Biochemist: The target is an NlpC/P60 domain-containing protein from Pseudomonadota: MSHWAAAYIGLPWATDGEGPDSFHCWALVRHVQRERFGRDLPAVPNPDALLAIARGFRDHQERQRWDLVDHPVEGDGVLMRQARYPVHAGVWIAVDGGRVLHVVRDKGVVAQSLSSLAVHGWRIEGFYRFIGDRP

The starting nanobody, numbered sequentially along its chain, is: QVKLQQSGGGLVQPGGSLRLSCAASESISGISVMGWYRQAPGNQRELVATIDSDGDTAYADSVKGRFTISRDNAKNTVYLQMNNLEPGDTAVYYCNLIRYPQGRLEKEYWGQGTQVTVSS

Folding the sequences together gives this model.
């Protein structure tokens, strides 16, 4: 039985990709959160806004809709970085003990374990669980 | 804060085997990735193998099928079994630890390095 994430694997990266056929990193997260978890996240108009979104995720109003968690579960947001991607996001999925679903320029959408992420230079900035707006 | 103490290594003939060990001074049972990197003179440090806290492994293409990484959480130790060694495997090998104790990167830790020499 295939995991629902399988439908996304291999879809291409695109700078203006907002789904369903291509994505930039935040667009994939936004699409998955809406389609699988019923969560409406703010749009990002271009790759330069990715830095603003990551800063907002840590320091701004969207961050307040998420709790930092010690151990991820399916649907949690994953903030991470690499030399070529100083700000990057993905979704934790419960496949083979845990993988991060994210999109990269030269491979499209992939699902990577922590060991594979480390091999490719990725470092986790944090795992985040959606809690929605607080009253 | 975490210390990584490496052991093993040495001189070996082509086709021989060595086992490297790397012991952490603190528990590695939380979310973490340990790995081995190597650096030959004049080259950049390159990844060899990683293992995460769930036991998932990844290898550089150049060592697949010859090297095996393993982990013993009770001893806070990671091992690299290196079989069928070639002269191109000659390098200083470094142990690496990446910890996420509260879901966030604490820091990367590096061992002191261990020389492996495969003489031809």
């Amino acid at each position: 039985m295939s995991h629902w994430a399988a439908a996304y694997i291999g879809l291409p990266w695109a700078t203006d990709g907002e789904g369903p056929d291509s994505f930039h990193c935040w667009a994939l997260v936004r699409h998955v959160q809406r389609e699988r978890f019923g969560r409406d996240l703010p749009a990002v108009p271009n790759p330069d806004a990715l830095l603003a979104i990551a800063r907002g995720f840590r320091d701004h109003q969207e961050r307040q809709r998420w709790d930092l968690v010690d151990h991820p579960v399916e649907g949690d947001g994953v903030l991470m970085r690499q030399a070529r991607y100083p700000v990057h996001a993905g979704v934790w999925i419960a496949v083979d003990g845990g993988r991060v679903l994210h999109v990269v320029r030269d491979k499209g959408v992939v699902a990577q374990s922590l060991s594979s992420l480390a091999v490719h230079g990725w470092r986790i900035e944090g795992f985040y669980r959606f809690i929605g707006d607080r009253p | 804060q975490v210390k990584l103490q490496q052991s093993g290594g040495g001189l070996v003939q082509p086709g021989g085997s060595l086992r490297l060990s790397c012991a952490a001074s603190e528990s590695i049972s939380g979310i973490s990735v340990m790995g081995w990197y190597r650096q030959a003179p004049g080259n950049q440090r390159e990844l060899v193998a990683t293992i995460d806290s769930d036991g998932d492994t990844a290898y550089a293409d150049s060592v697949k099928g010859r090297f095996t990484i393993s982990r013993d959480n009770a001893k806070n130790t990671v091992y690299l079994q290196m079989n069928n060694l070639e002269p191109g495997d000659t390098a200083v090998y470094y142990c690496n630890l990446i910890r996420y104790p509260q879901g966030r990167l604490e820091k990367e830790y590096w061992g002191q390095g261990t020389q492996v020499t495969v003489s031809s």

Structural biologist: All structures and binding effects here are computed estimates that only experiments could confirm.

Biochemist: What does P101D, in the binder's CDR3, do?

Structural biologist: Predicted affinity rises, and this mutant becomes the current lead. P101 has no lasting contact with the target, and D101 only grazes target D70. The pose shifts, however: binder I31 gains packing against target P72, W92 and L114, while binder E108 stops packing against target R123. Two acids brushing past each other hardly explain a gain, so the benefit may come from the new hydrophobic contacts.

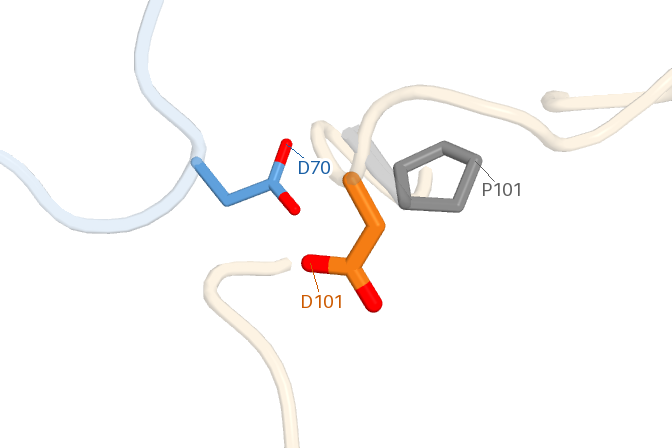
P101D near target D70, with the old side chain gray, the new one orange and target residues blue. In every panel, a dashed line is a polar contact in that particular model; the text follows the consensus of the predictions, so the two can differ.

Biochemist: And E106Q, in the same loop?

Structural biologist: It ranks far lower and is dropped. Binder E106 has no stable partner on the target, yet with its charge removed the nanobody cannot be placed reliably. The contacts don't explain why.

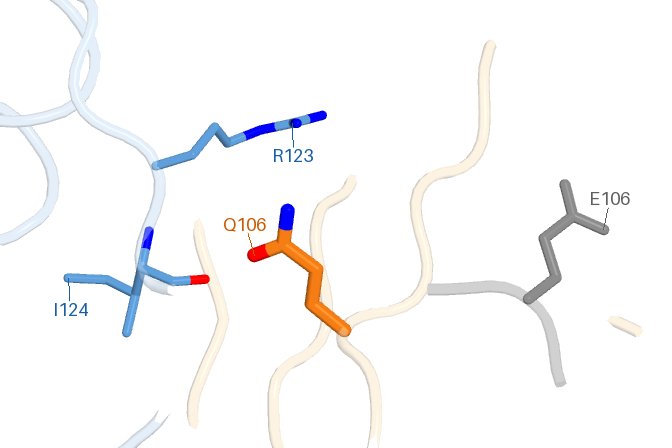
E106Q overlaid on the earlier pose, beside target R123 and I124.

Biochemist: How does D52E fare in CDR2?

Structural biologist: Predicted affinity falls sharply, so D52 stays. The aspartate rests against target L114, whereas the glutamate mutant has no dependable binding pose. Since the charge is unchanged, I infer that this spot has little room for an extra methylene.

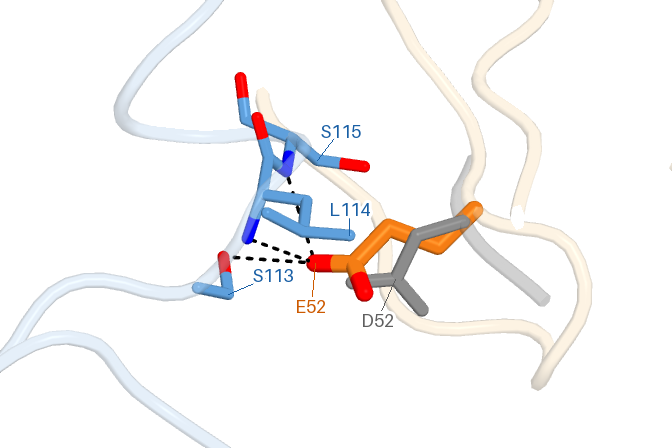
D52E with target S113, L114 and S115.

Biochemist: What about T57V, also in CDR2?

Structural biologist: It underperforms badly in silico and is set aside. Binder T57 only brushes target S115, and with valine no convincing pose emerges. Valine has nearly the shape of threonine but lacks its hydroxyl, which might support the loop's conformation. So slight a contact cannot settle that.

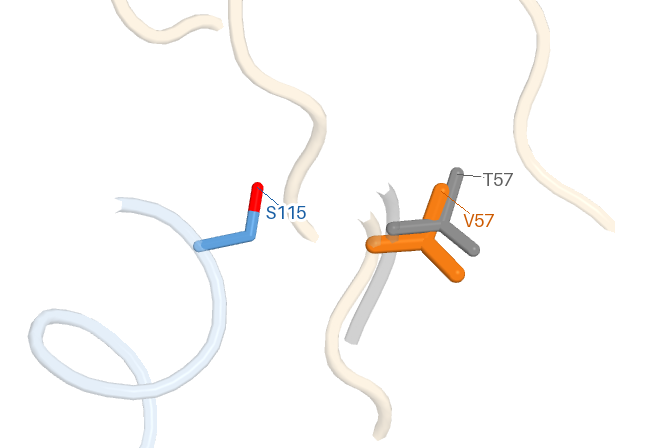
T57V overlaid on the earlier pose, near target S115.

Biochemist: Back in CDR3, what happens with D101S?

Structural biologist: Predicted affinity decreases, and D101 is kept. Serine grazes target D70 just as aspartate does, so the differences lie elsewhere. Binder D56 and G103 gain hydrogen bonds to target S113 and F127, respectively, but binder I31 loses target W92 and L114, and binder D54 loses target G97. Binder R104 also comes close to target R63. Lost packing and repulsion between the arginines plausibly outweigh the new bonds.

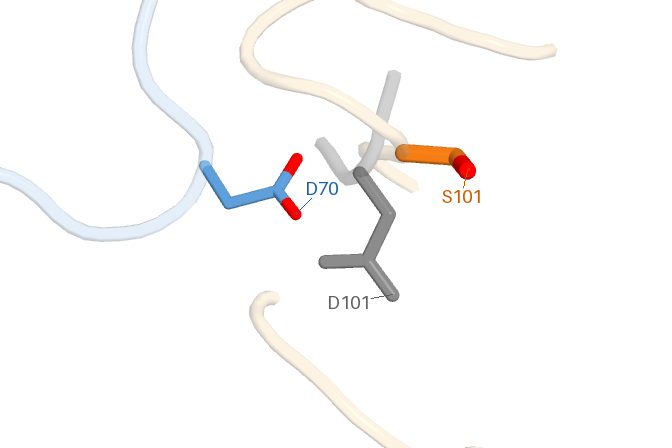
D101S beside target D70.

Biochemist: Suppose D54Y in CDR2 is combined with E106Q.

Structural biologist: The pair is predicted to stabilize the complex, and both substitutions enter the current lead. Where D54 meets only target G97, Y54 lies against W92, G97 and L114, a largely nonpolar patch suited to an aromatic ring. Q106 now packs against target R123. In addition, binder D52 hydrogen-bonds to the backbone of target L114, and binder R104 reaches target L68. Because E106Q alone does poorly, the tyrosine probably drives the gain, though whether Q106 helps alongside it is unresolved.

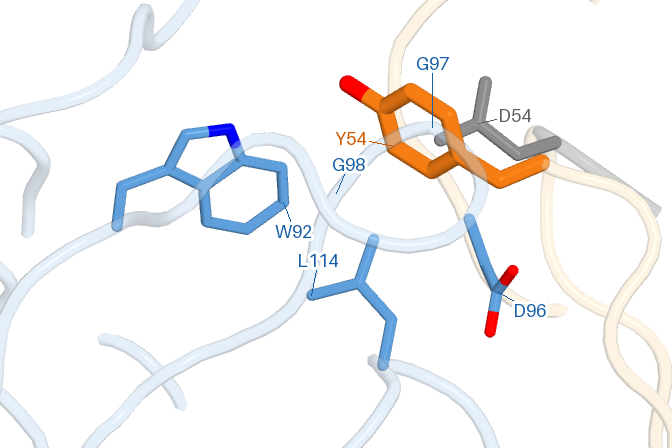
D54Y among target W92, D96, G97 and L114.

Biochemist: What do G103A and E108Q do together in CDR3?

Structural biologist: The mutant ranks lower, and neither is kept. A103 retains the backbone hydrogen bond to target D70 and adds packing against target L68. Neutral Q108, though, gives up the salt bridge to target R123. Binder I98 also loses that arginine, and binder Y100 loses its hydrogen bond to the backbone of target I124. The missing charge pair is a reasonable suspect, but the two substitutions can't be separated.

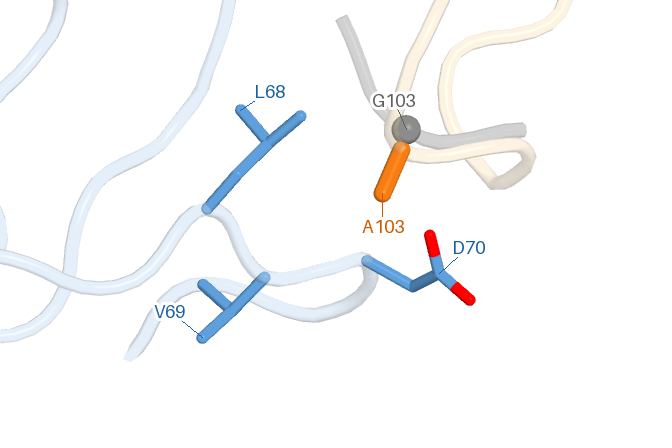
G103A with target L68, V69 and D70.

Biochemist: And T50I, in CDR2?

Structural biologist: It is predicted to destabilize the complex severely, so the current lead stands. T50 hydrogen-bonds to target S115 and packs against S115 and V119; isoleucine keeps only the packing. Binder D56 gains a hydrogen bond to target S113, but CDR3 loosens: I98 and E108 let go of target R123, and Y100 loses its bond to target I124. Perhaps the bulkier side chain changes how the whole nanobody sits.

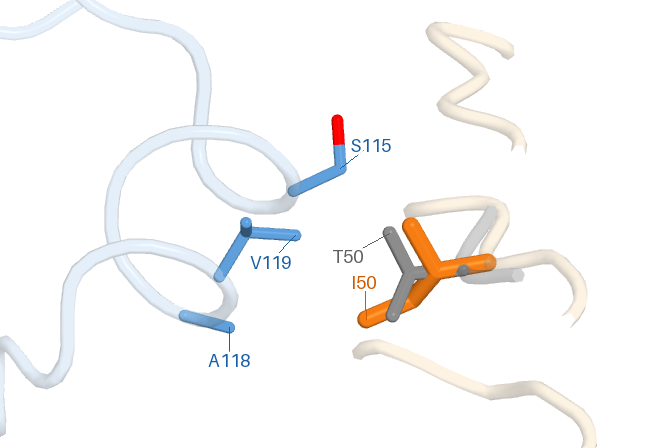
T50I facing target S115, A118 and V119.

Biochemist: How about S53G in CDR2 with Y100H in CDR3?

Structural biologist: Predicted affinity decreases steeply, and both are discarded. G53 loses a faint contact with target L114. Y100 packs against target I124 and F127 and bonds to the I124 backbone, while the shorter histidine keeps only F127. Binder L105 and Q106 pick up target E125 and I124, respectively, and binder R104 leaves target L68. Losing tyrosine's reach may be the main cost, although glycine could also loosen CDR2.

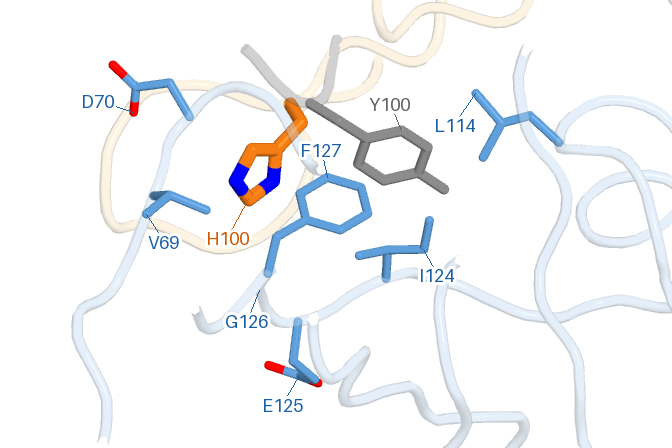
Y100H with target residues including I124, E125 and F127.

Biochemist: What if Y100H is paired with Y54F?

Structural biologist: This mutant also ranks far lower and is not kept. F54 preserves the packing against target W92, G97 and L114, so those contacts don't require the hydroxyl. H100 again holds only target F127, and again binder L105 gains target E125 as binder R104 loses target L68. The repeated pattern points to Y100H, though it never appears alone.

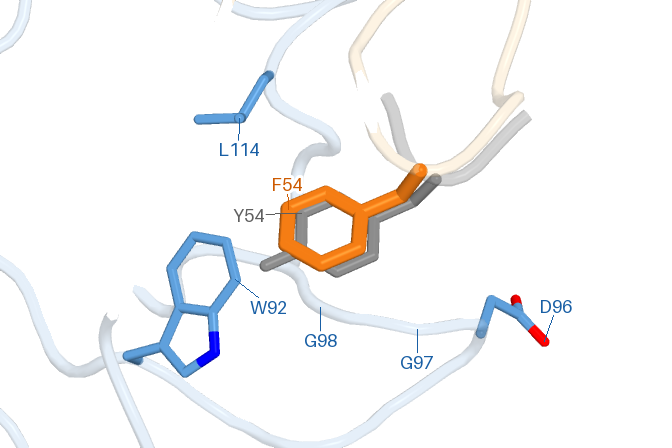
Y54F among target W92, D96, G97 and L114.

Biochemist: What comes of D101E plus G103D in CDR3?

Structural biologist: Predicted affinity falls a long way, leaving the current lead unchanged. E101 still skims target D70 but no longer H71. D103 loses the backbone hydrogen bond that glycine makes to target D70 and scarcely reaches target L68. Binder Q102 settles against both L68 and D70, while binder Y100 loses its bond to target I124. Another acid near the target's D70 may be unwelcome, or the loop may need glycine's flexibility; either substitution could contribute.

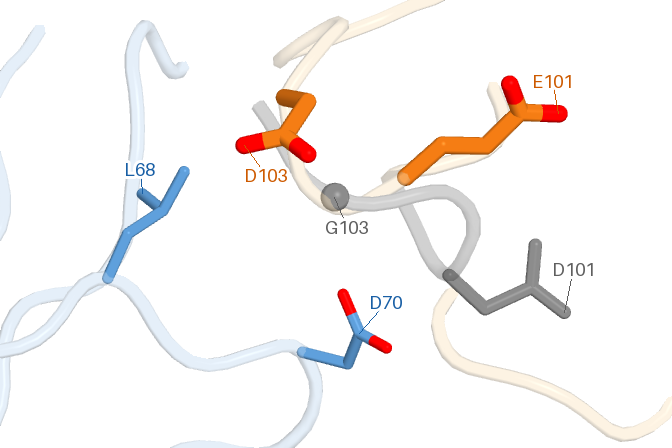
G103D and D101E near target L68 and D70, with the old binder overlaid on the new pose.

Biochemist: What does T50P do in CDR2?

Structural biologist: It outperforms the current lead in silico and takes its place. Proline gives up threonine's hydrogen bond to target S115, but packs against A118 as well as S115 and V119 on the target's helix. The binder's framework residue L47 also gains A118. Isoleucine and proline both lack the hydroxyl yet have opposite outcomes, so shape seems decisive: a compact nonpolar ring may fit where a larger, branched side chain does not.

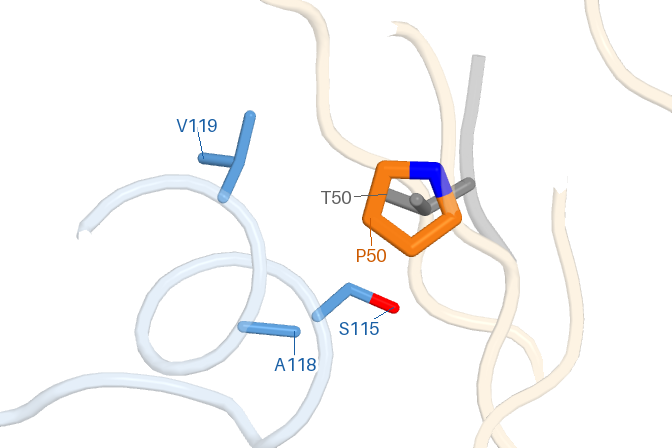
T50P facing target S115, A118 and V119.

Biochemist: And D56L, further along CDR2?

Structural biologist: That ranks much lower, so D56 remains. The aspartate packs against target S113, and its backbone hydrogen-bonds to target S115. Leucine makes neither contact and lies against target V119 instead. Binder A58 loses V119, and binder Y100 loses its bond to target I124. Leucine may be drawn toward the valine at the expense of the surrounding fit.

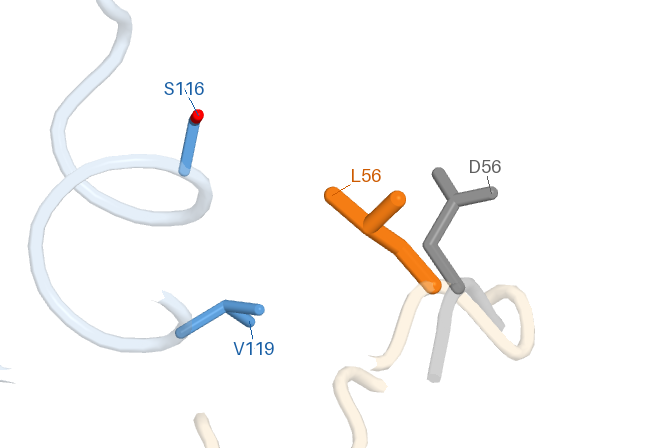
D56L near target S116 and V119, with the old binder overlaid on the new pose.

Biochemist: In CDR1, what is the effect of I31A?

Structural biologist: Predicted affinity is about the same, and the current lead keeps I31. Isoleucine contacts target P72, L114 and F127. Alanine retains only F127 but adds a backbone-to-backbone hydrogen bond with target D70, which may offset the lost packing.

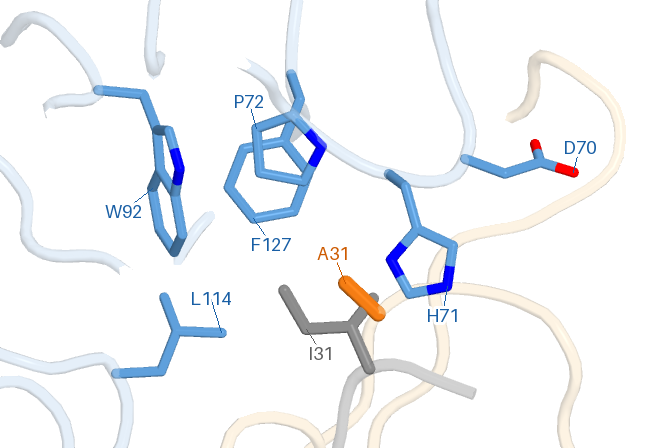
I31A with target residues including D70, P72, L114 and F127.

Biochemist: What about E108D in CDR3?

Structural biologist: It ranks roughly level and isn't adopted. Both acids form the salt bridge with target R123, suggesting that charge matters more here than length. Compare binder position 52, where the same difference of one methylene is costly.

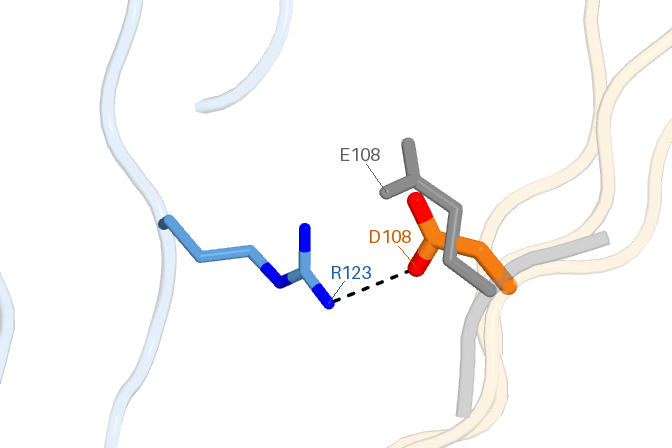
E108D beside target R123.

Biochemist: How does L105G, in that loop, turn out?

Structural biologist: It performs much like the current lead in silico, and L105 stays. Neither leucine nor glycine holds a persistent target contact, so there appears to be little at the interface to lose.

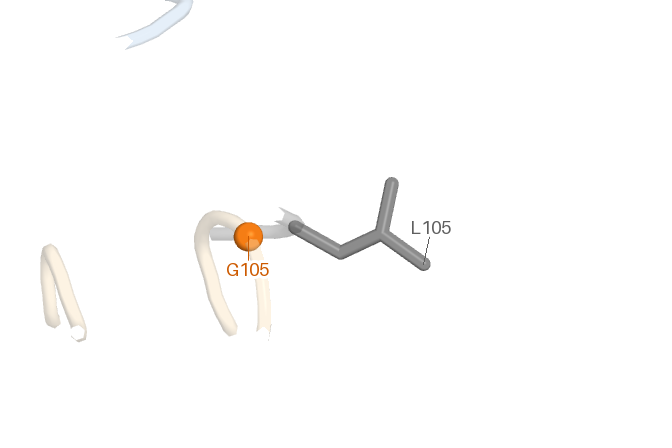
L105G, with no target residue close enough to draw.

Biochemist: And R104K next door?

Structural biologist: Predicted affinity hardly moves, and R104 is retained. Arginine packs against target L68, while lysine only grazes it. Both are long and positively charged, and the closer packing seems to contribute little.

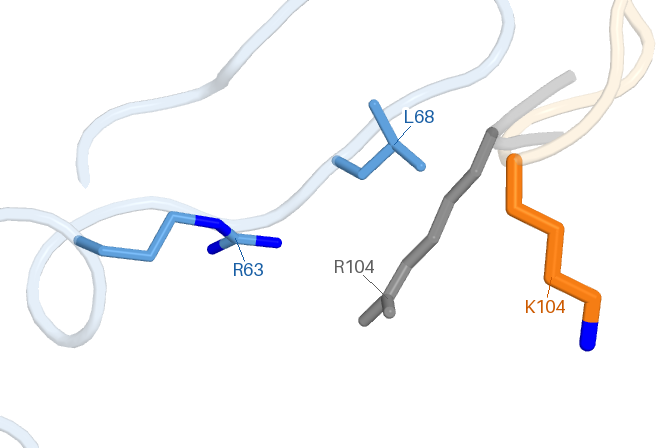
R104K with target R63 and L68.

Biochemist: What happens when S29F in CDR1 joins L105G?

Structural biologist: The ranking is essentially unchanged, and neither is carried forward. Binder position 29 makes no lasting target contact as serine or phenylalanine, so the ring finds no partner. G105 now forms a backbone-to-backbone hydrogen bond with target E125, without an evident net benefit.

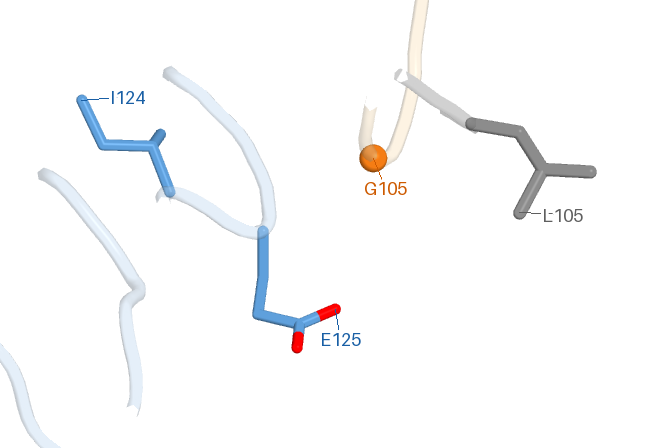
L105G near target I124 and E125.

Biochemist: Which design is best overall?

Structural biologist: The one carrying T50P, D54Y, P101D and E106Q, which ranks far higher than the starting nanobody and has a confidently predicted interface: QVKLQQSGGGLVQPGGSLRLSCAASESISGISVMGWYRQAPGNQRELVAPIDSYGDTAYADSVKGRFTISRDNAKNTVYLQMNNLEPGDTAVYYCNLIRYDQGRLQKEYWGQGTQVTVSS

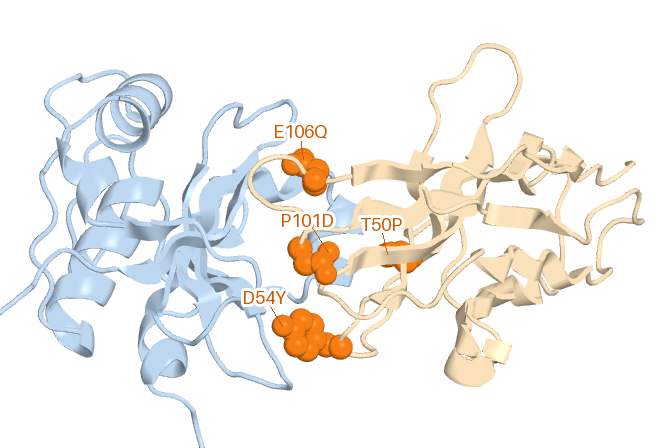
The whole final complex, with the target pale blue, the binder pale orange and side chains that differ from the start as orange spheres.

Biochemist: So what does this target want from a binder?

Structural biologist: The predictions favor a CDR2 fitted closely to the target's helix around L114 to V119. That means a compact proline at binder position 50, supported by L47 and A58, short aspartates at 52 and 56 that hydrogen-bond to target S115, and an aromatic ring at 54 against target W92, G97 and L114. In CDR1, I31 and V33 add nonpolar packing, although alanine is tolerated at 31.

In CDR3, they favor tyrosine at 100, whose hydrogen bond to the backbone of target I124 disappears in many lower-ranked mutants. They also favor glycine at 103 beside target D70, and an acid of either length at 108 that joins binder I98 in holding target R123. Aspartate at 101 seems to help indirectly, through the pose, and Q106 is supported only in company with Y54.

They disfavor isoleucine at binder position 50, glutamate at 52, leucine at 56 and valine at 57. Histidine at 100, aspartate at 103 and a neutral residue at 108 also look risky, though that evidence comes from paired substitutions. The changes at 29, 104 and 105 make little difference. Added hydrophobic surface appears to pay off only where it fits without disturbing the contacts CDR3 makes with the target's R123 and I124.